User: How can a small helical binder cover a patch of greasy, methionine-rich strands while also suiting the arginines and polar loops around it? The target is a DUF3019 domain-containing protein from Neisseria shayeganii.

Target sequence: MNRQAVLSTVLLCCTTPLAHALDERDQGEYVVLNTEERPTAMQMRFFLSGAQWMMDGRQAPQAWRPVCRAEGPCRLIDADENDILAWKAVLPWHWQPLAFSCIKNQSMAFCRVTHSQDPNRRAYWMFALLNQPAQAIPLNRLR

Starting 65-residue minibinder: MTVIEFFFHLFAGAVQAQDPDITPEEKKKIKEDLRKMYKEVRAKNPNLFSEEKLEEILKIFLGPD

Computed backbone of the complex, before any changes:
């Protein structure tokens, strides 16, 4: 009797929710905001090709140019929890409890932020990883 | 110049380096301009990453010389 209950309990513990990775809804065009939170000419476009995140860049209104692709030194990968914890720490306190999912390379990170009580409300941050600690750069989504 | 402003120049350089008509001389000039800006930023930010790290970043974003 109890031996079967023990095995069932172990299987039920595997239903813990997983962190929500960036997905197709995070594809889009984004504008970098300056220190006064006003749009600059610097824009990024993030998109998926299969499972691989890609990034184009431009100084508006110039044409989009590739910057990060599947091959090459700018390749974007998922950030882990330790990365995210370190980056969140540079933001004001009200960002700390929010859910972050990010992609990164050696020099930058792109993060979606969701509110636990309103998952349709998304905000986006870029982190410059040029210096320690990381430097947060707010983004506005254009489309 | 602040560290964030330097990042904007780095990003702009990375975009320019992907211009299909860019010459090796133009790419080299972009890198040299970024190196000059780094020195200005480093002077005001003593904890800024090393010059060795800068060269890695330039290779990653703008490619080899």
């Amino acid at each position: 009797m109890n031996r079967q209950a023990v095995l069932s309990t172990v299987l039920l513990c595997c239903t813990t929710p997983l962190a929500h990775a960036l997905d197709e809804r995070d594809q889009g065009e984004y504008v970098v905001l300056n220190t006064e939170e006003r749009p600059t000419a610097m824009q990024m476009r993030f998109f998926l090709s299969g499972a691989q995140w890609m990034m184009d860049g431009r100084q508006a209104p110039q044409a989009w140019r590739p910057v990060c692709r599947a091959e090459g030194p700018c390749r974007l990968i998922d950030a882990d929890e330790n990365d995210i914890l370190a980056w969140k720490a540079v933001l004001p306190w009200h960002w700390q409890p929010l859910a972050f999912s990010c992609i990164k390379n050696q020099s930058m990170a792109f993060c979606r932020v969701t509110h636990s009580q309103d998952p349709n409300r998304r905000a986006y941050w870029m982190f410059a990883l040029l210096n320690q600690p990381a430097q947060a750069i707010p983004l506005n989504r254009l489309r | 110049m602040t560290v964030i402003e330097f990042f904007f120049h780095l990003f702009a350089g990375a975009v320019q380096a992907q211009d299909p008509d860019i010459t090796p001389e133009e790419k080299k000039k972009i890198k040299e301009d970024l190196r000059k800006m780094y020195k200005e930023v480093r002077a005001k930010n003593p904890n800024l990453f090393s010059e060795e790290k800068l060269e890695e970043i330039l290779k990653i974003f703008l490619g080899p010389d």

Reply: It has to bury nonpolar surface without stranding polar groups. The starting binder, our initial template, meets the site with its first helix, a loop and its third helix. All structures and binding effects here are predictions from assessing computer-built interfaces, not measurements.

User: What does p.Phe11Lys/p.Asn47Tyr do? Binder Phe11 rests on target Met42, Met44, Met55 and Gly57, while Asn47 grazes target Asn131.

Reply: It is predicted to be severely damaging, and no reliable pose emerges. Burying a charge among methionines is the likely cost, though the tyrosine may contribute.

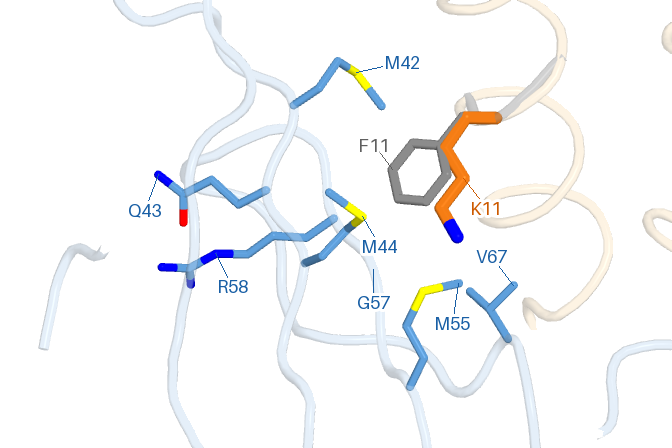
Binder p.Phe11Lys overlaid on the template pose near target Met42, Met44 and Met55, with the old side chain gray, the new one orange and target residues blue. Here and below, any dashes link polar atoms that lie close in one sampled model; the text follows the consensus of the predictions, so the two can differ.

User: And p.Phe7Ala? That ring lies against target Met126, Ala128, Leu130 and Ile137.

Reply: The variant comes out behind in the prediction, with its placement uncertain. A methyl group probably leaves much of this hydrophobic hollow empty.

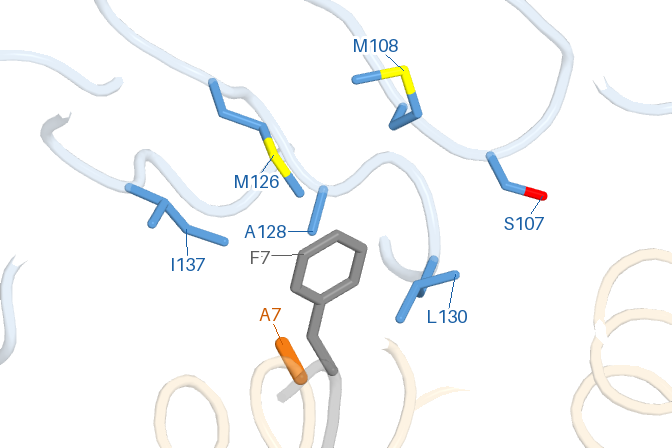
Binder p.Phe7Ala near target Met126, Ala128, Leu130 and Ile137.

User: In p.Val3Ile/p.Phe61Leu, the original valine touches target Gln135, and the phenylalanine meets target Cys74 and Ser107.

Reply: This pair is predicted to be damaging and yields no dependable pose. Both mutations keep the hydrophobic character, so shape may matter, but either could be responsible.

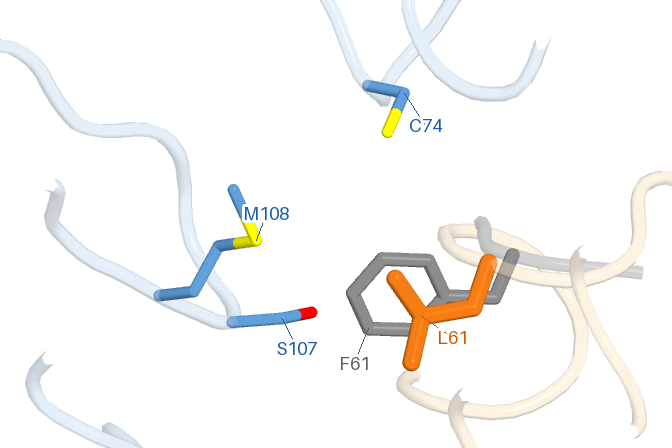
Binder p.Phe61Leu beside target Cys74, Ser107 and Met108.

User: What about p.Val15Tyr/p.Gln18Tyr? Val15 sits against target Gly57, Arg58 and Arg65, and Gln18 against target Pro66.

Reply: It falls behind in the prediction, without a convincing binding arrangement. Two bulky rings may not fit where the helix runs close to the target's strands.

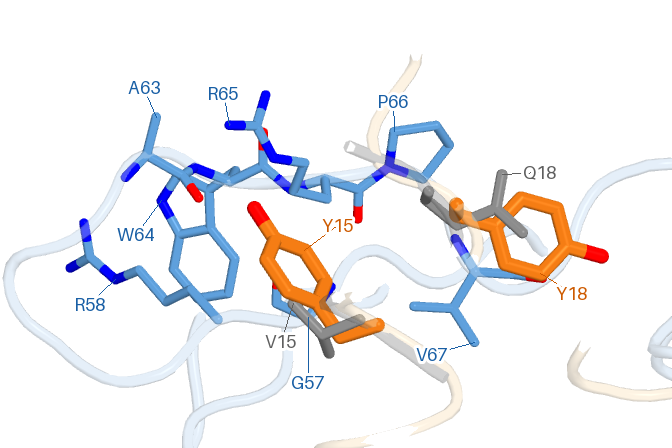
Binder p.Val15Tyr/p.Gln18Tyr overlaid on the template pose near target Gly57, Arg58, Arg65 and Pro66.

User: Consider p.Gln18Ile/p.Asp19Trp. Besides Gln18 on target Pro66, this involves Asp19, which forms a salt bridge with target Arg65.

Reply: Heavy damage is predicted, and the complex cannot be modelled with confidence. Tryptophan cannot make that ion pair, and two greasy side chains may suit this polar edge poorly.

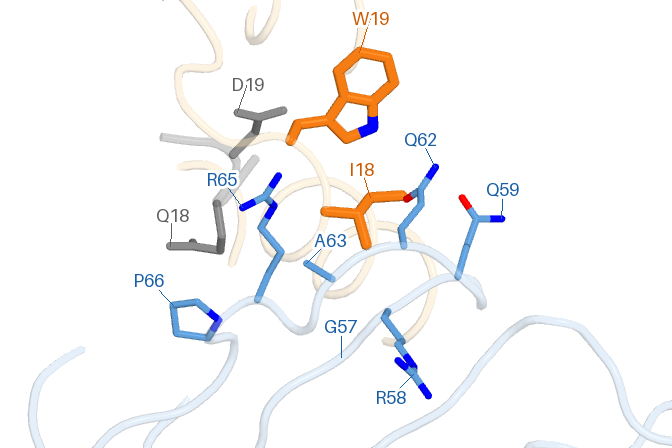
Binder p.Gln18Ile/p.Asp19Trp overlaid on the template pose near target Arg65 and Pro66.

User: How does p.Leu10Lys/p.Val15Arg fare? Leu10 contacts target Leu130, and Val15 lies by target Gly57, Arg58 and Arg65.

Reply: It comes out far behind in the prediction, with no trustworthy pose. Arg15 would bring positive charge toward the target's arginines, and Lys10 would put it beside a leucine. Either could be costly.

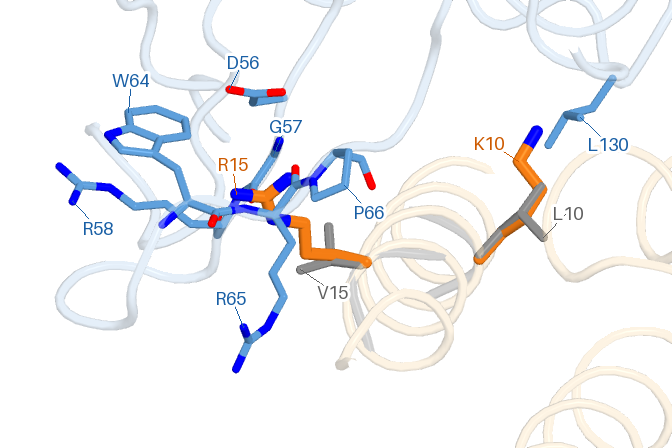
Binder p.Leu10Lys/p.Val15Arg overlaid on the template pose near target Leu130, Arg58 and Arg65.

User: What happens with p.Phe8Lys/p.Ile57Leu? Phe8 covers target Val32 and Ile137, and Ile57 touches target Leu130.

Reply: The pair is predicted to be strongly advantageous and becomes the template. Lys8 lies against target Met42, while Leu57 stays on Leu130. Binder Val3 gains Leu130 and Ile60 gains Cys74, though Leu10 loses Leu130 and the Asp19 salt bridge disappears. Lysine may pack with its carbon chain while leaving its charge in water, and leucine generally suits helices better than isoleucine. Neither can be credited alone.

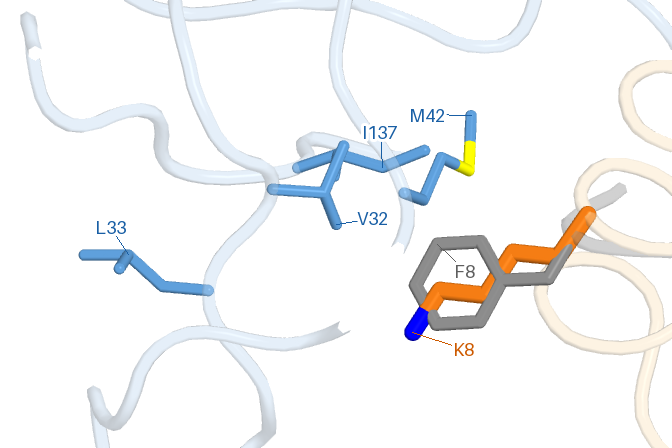
Binder p.Phe8Lys near target Val32, Met42 and Ile137.

User: Take p.Glu56Asp/p.Ile60Thr. Glu56 only brushes target Gln106, while Ile60 contacts target Pro73, Cys74 and Gln106.

Reply: The prediction is essentially unchanged, so the mutations are tolerated but not kept. Asp56 still brushes Gln106, and Thr60 retains only Pro73. Binder Leu57 shifts to Gln106, and both it and Val3 leave Leu130. This edge seems forgiving of smaller side chains.

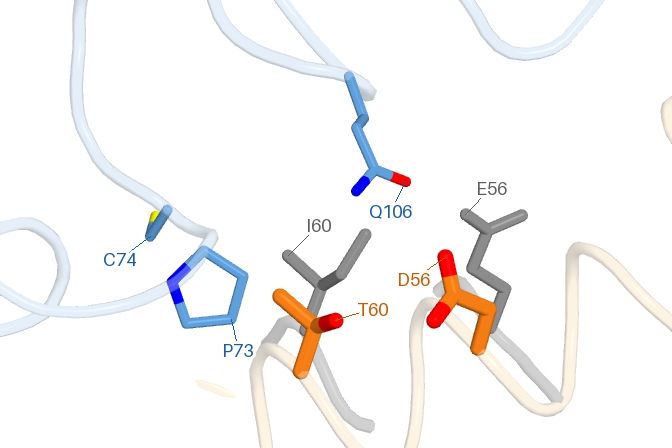
Binder p.Glu56Asp/p.Ile60Thr near target Pro73, Cys74 and Gln106.

User: And p.Val3His/p.Asp19Trp? Val3 now touches target Leu130 and Gln135, and Asp19 hardly reaches target Arg65.

Reply: This is predicted to be very damaging, leaving the pose unresolved. The template has no Asp19 salt bridge to lose, so tryptophan's bulk or a polar ring at position 3 is a likelier cause.

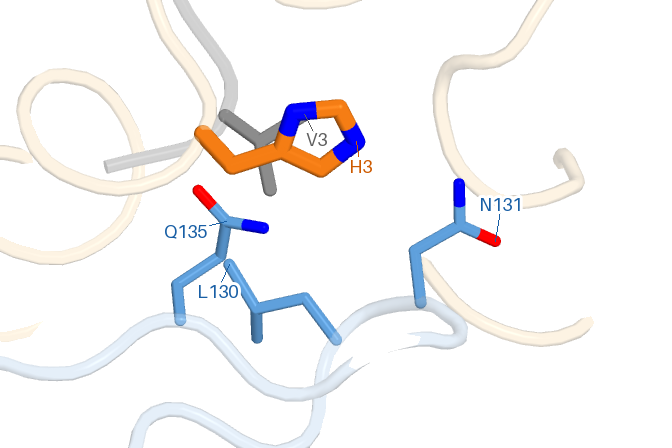
Binder p.Val3His near target Leu130, Asn131 and Gln135.

User: What of p.Phe11Tyr/p.Gln18Tyr? Phe11 sits on target Met42, Met44 and Gly57, and Gln18 on target Arg65 and Pro66.

Reply: It lands far behind in the prediction, and no credible pose is found. A hydroxyl buried among methionines may lack a partner, but Tyr18 also appears in an earlier losing variant, so the blame is uncertain.

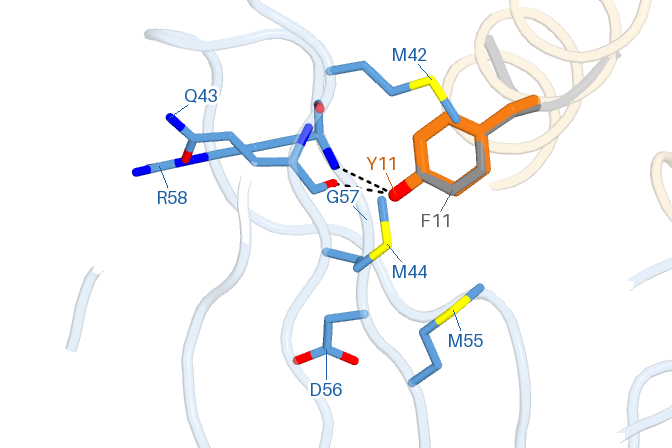
Binder p.Phe11Tyr near target Met42, Met44, Met55 and Gly57.

User: In p.Phe7Ile/p.Glu56Arg, the old ring spans target Met108, Met126, Ala128, Leu130 and Ile137, and the glutamate skims target Gln106.

Reply: The predicted damage is large. Ile7 reaches only Ala128, and Arg56 makes no lasting contact. Binder Val3 loses Leu130 and Gln135 and Ile4 loses Ile137, although the Asp19 salt bridge returns. Together with the alanine result, this suggests that the hollow needs a broad ring, though Arg56 may share the blame.

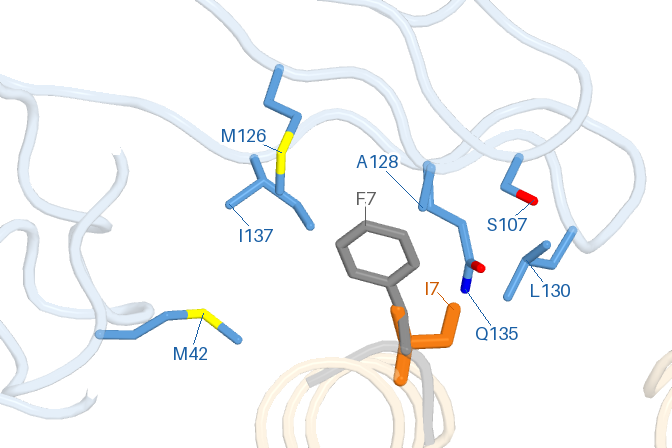
Binder p.Phe7Ile near target Met126, Ala128, Leu130 and Ile137.

User: What does p.Phe49Leu do? This loop residue leans on target Leu130.

Reply: It comes out ahead in the prediction and joins the template. Leu49 keeps that contact and adds a hydrogen bond between its backbone and Leu130's. Binder Asn47 bonds to the backbone of target Gln132, Leu10 regains Leu130 and Val3 moves to Asn131, while Leu57 leaves Leu130 and Ile60 leaves Gln106. The smaller side chain plausibly lets the two loops settle closer.

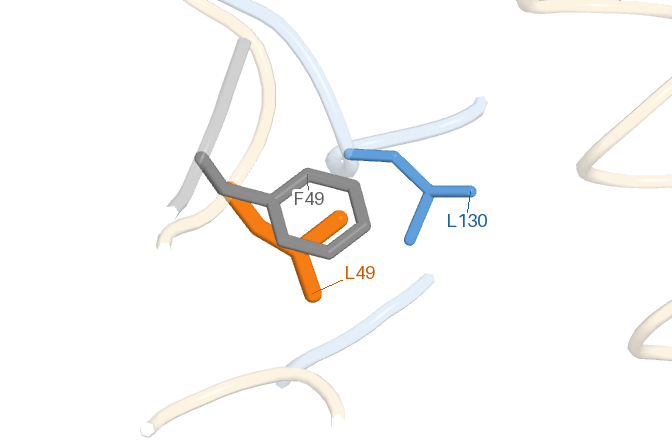
Binder p.Phe49Leu beside target Leu130.

User: How about p.Phe6Leu/p.Gln18Asn? Phe6 touches target Leu130, and Gln18 lies along target Arg65 and Pro66.

Reply: The pair is predicted to be tolerated, with no real gain, so the template stands. Leu6 holds Leu130, though binder Leu10 loses it. Asn18 gives up Arg65 but stays on Pro66 and hydrogen-bonds to its backbone, perhaps an even trade.

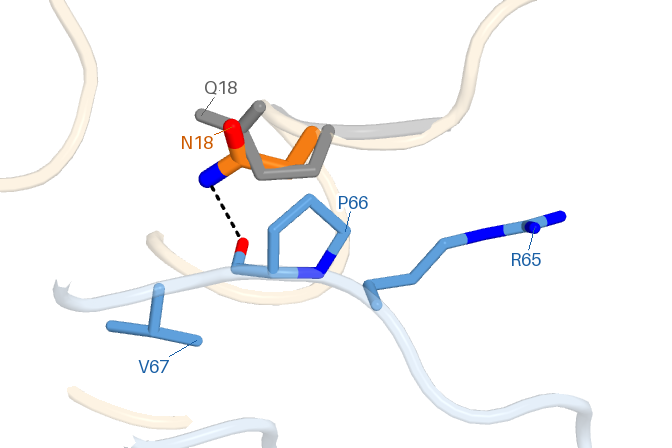
Binder p.Gln18Asn near target Arg65, Pro66 and Val67.

User: And p.Gln18Asn/p.Phe61His? Gln18 contacts target Arg65 and Pro66, while Phe61 now rests on target Val67 and Cys74.

Reply: It comes out level in the prediction and is not adopted. Asn18 again bonds to the Pro66 backbone, and His61 touches Cys74 and hydrogen-bonds to Ser107. The Asp19 salt bridge reappears among other shifts, but binder Asn47 loses its bond to Gln132 and Leu10 leaves Leu130. Gains and losses may cancel.

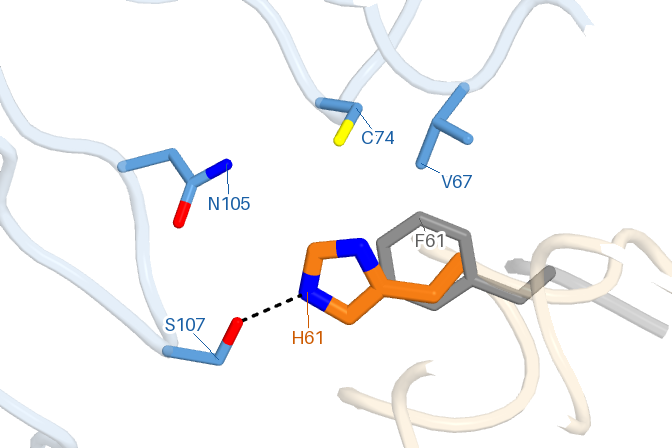
Binder p.Phe61His near target Val67, Cys74 and Ser107.

User: What about p.Phe6Leu/p.Phe61His, replacing the ring on target Leu130 and the ring on target Val67 and Cys74?

Reply: This combination is predicted to be advantageous and becomes the template. Leu6 keeps Leu130, and His61 lies against Cys74 and Ser107, hydrogen-bonding to the serine. Binder Ile60 regains Gln106, while Leu10 loses Leu130 and Pro20 loses Arg65. Histidine offers a flat ring with a polar group, which may suit this spot better than the earlier leucine. Each mutation is neutral when paired with Asn18, so the contacts do not settle which supplies the gain.

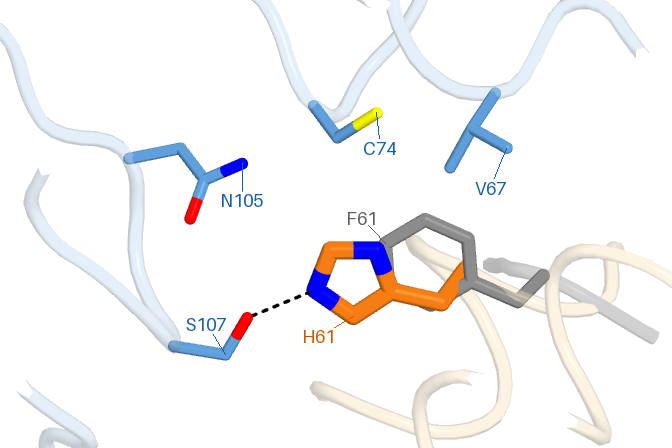
Binder p.Phe61His near target Cys74, Asn105 and Ser107.

User: How does p.Gln18Glu/p.Leu48Ala fare? Gln18 meets target Arg65 and Pro66. Leu48 presses on target Leu130 and makes a backbone hydrogen bond to target Asn131.

Reply: The prediction puts it behind. Glu18 keeps the same neighbours without forming a salt bridge. Ala48 scarcely reaches Leu130 or Asn131, and binder Asn47 loses its contact and hydrogen bond with Gln132. A loosened loop is the likelier cause, although the glutamate is not tested alone.

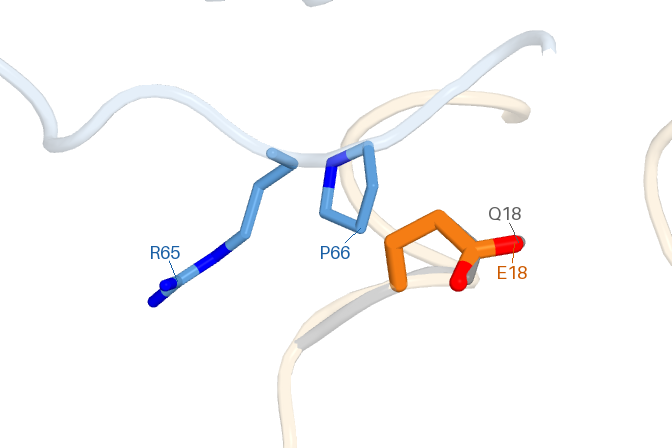
Binder p.Gln18Glu beside target Arg65 and Pro66.

User: Which design is best overall, and what does this target want?

Reply: The best carries p.Phe6Leu/p.Phe8Lys/p.Phe49Leu/p.Ile57Leu/p.Phe61His. It comes out far ahead of the start in the prediction, with a confidently modelled interface.

Final sequence: MTVIELFKHLFAGAVQAQDPDITPEEKKKIKEDLRKMYKEVRAKNPNLLSEEKLEELLKIHLGPD

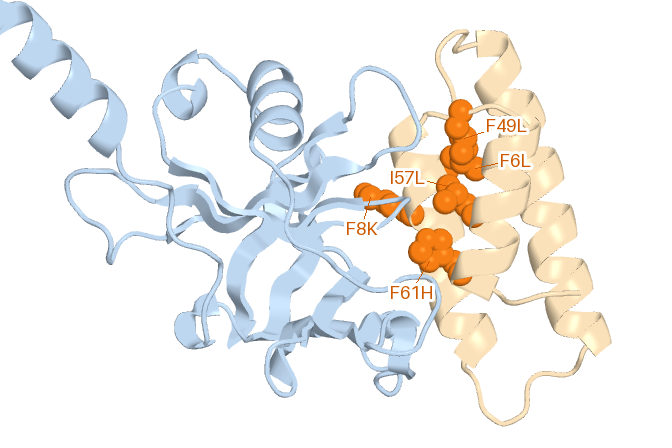
The final complex, with the target pale blue, the binder pale orange and side chains that differ from the start as orange spheres.

The predictions favor a nonpolar aromatic core: binder Phe7 in the hollow around target Met126, Ala128 and Ile137, and Phe11 on target Met42 and Met44. Around target Leu130 they favor leucines at binder positions 6, 48 and 49, with the binder's loop hydrogen-bonded along Leu130 to Gln132. They also favor Lys8 together with Leu57, compact valines at 3 and 15, a neutral amide at 18, and a polar ring at 61 facing target Ser107. Positions 56 and 60 appear to accept smaller residues.

They disfavor shrinking Phe7 or Leu48, adding charge or a hydroxyl at 11, placing positive charge at 10 or 15, and crowding the Arg65 and Pro66 edge with bulky residues at 15, 18 or 19. Apart from the alanine at 7, these warnings come from paired mutations, so each is an inference.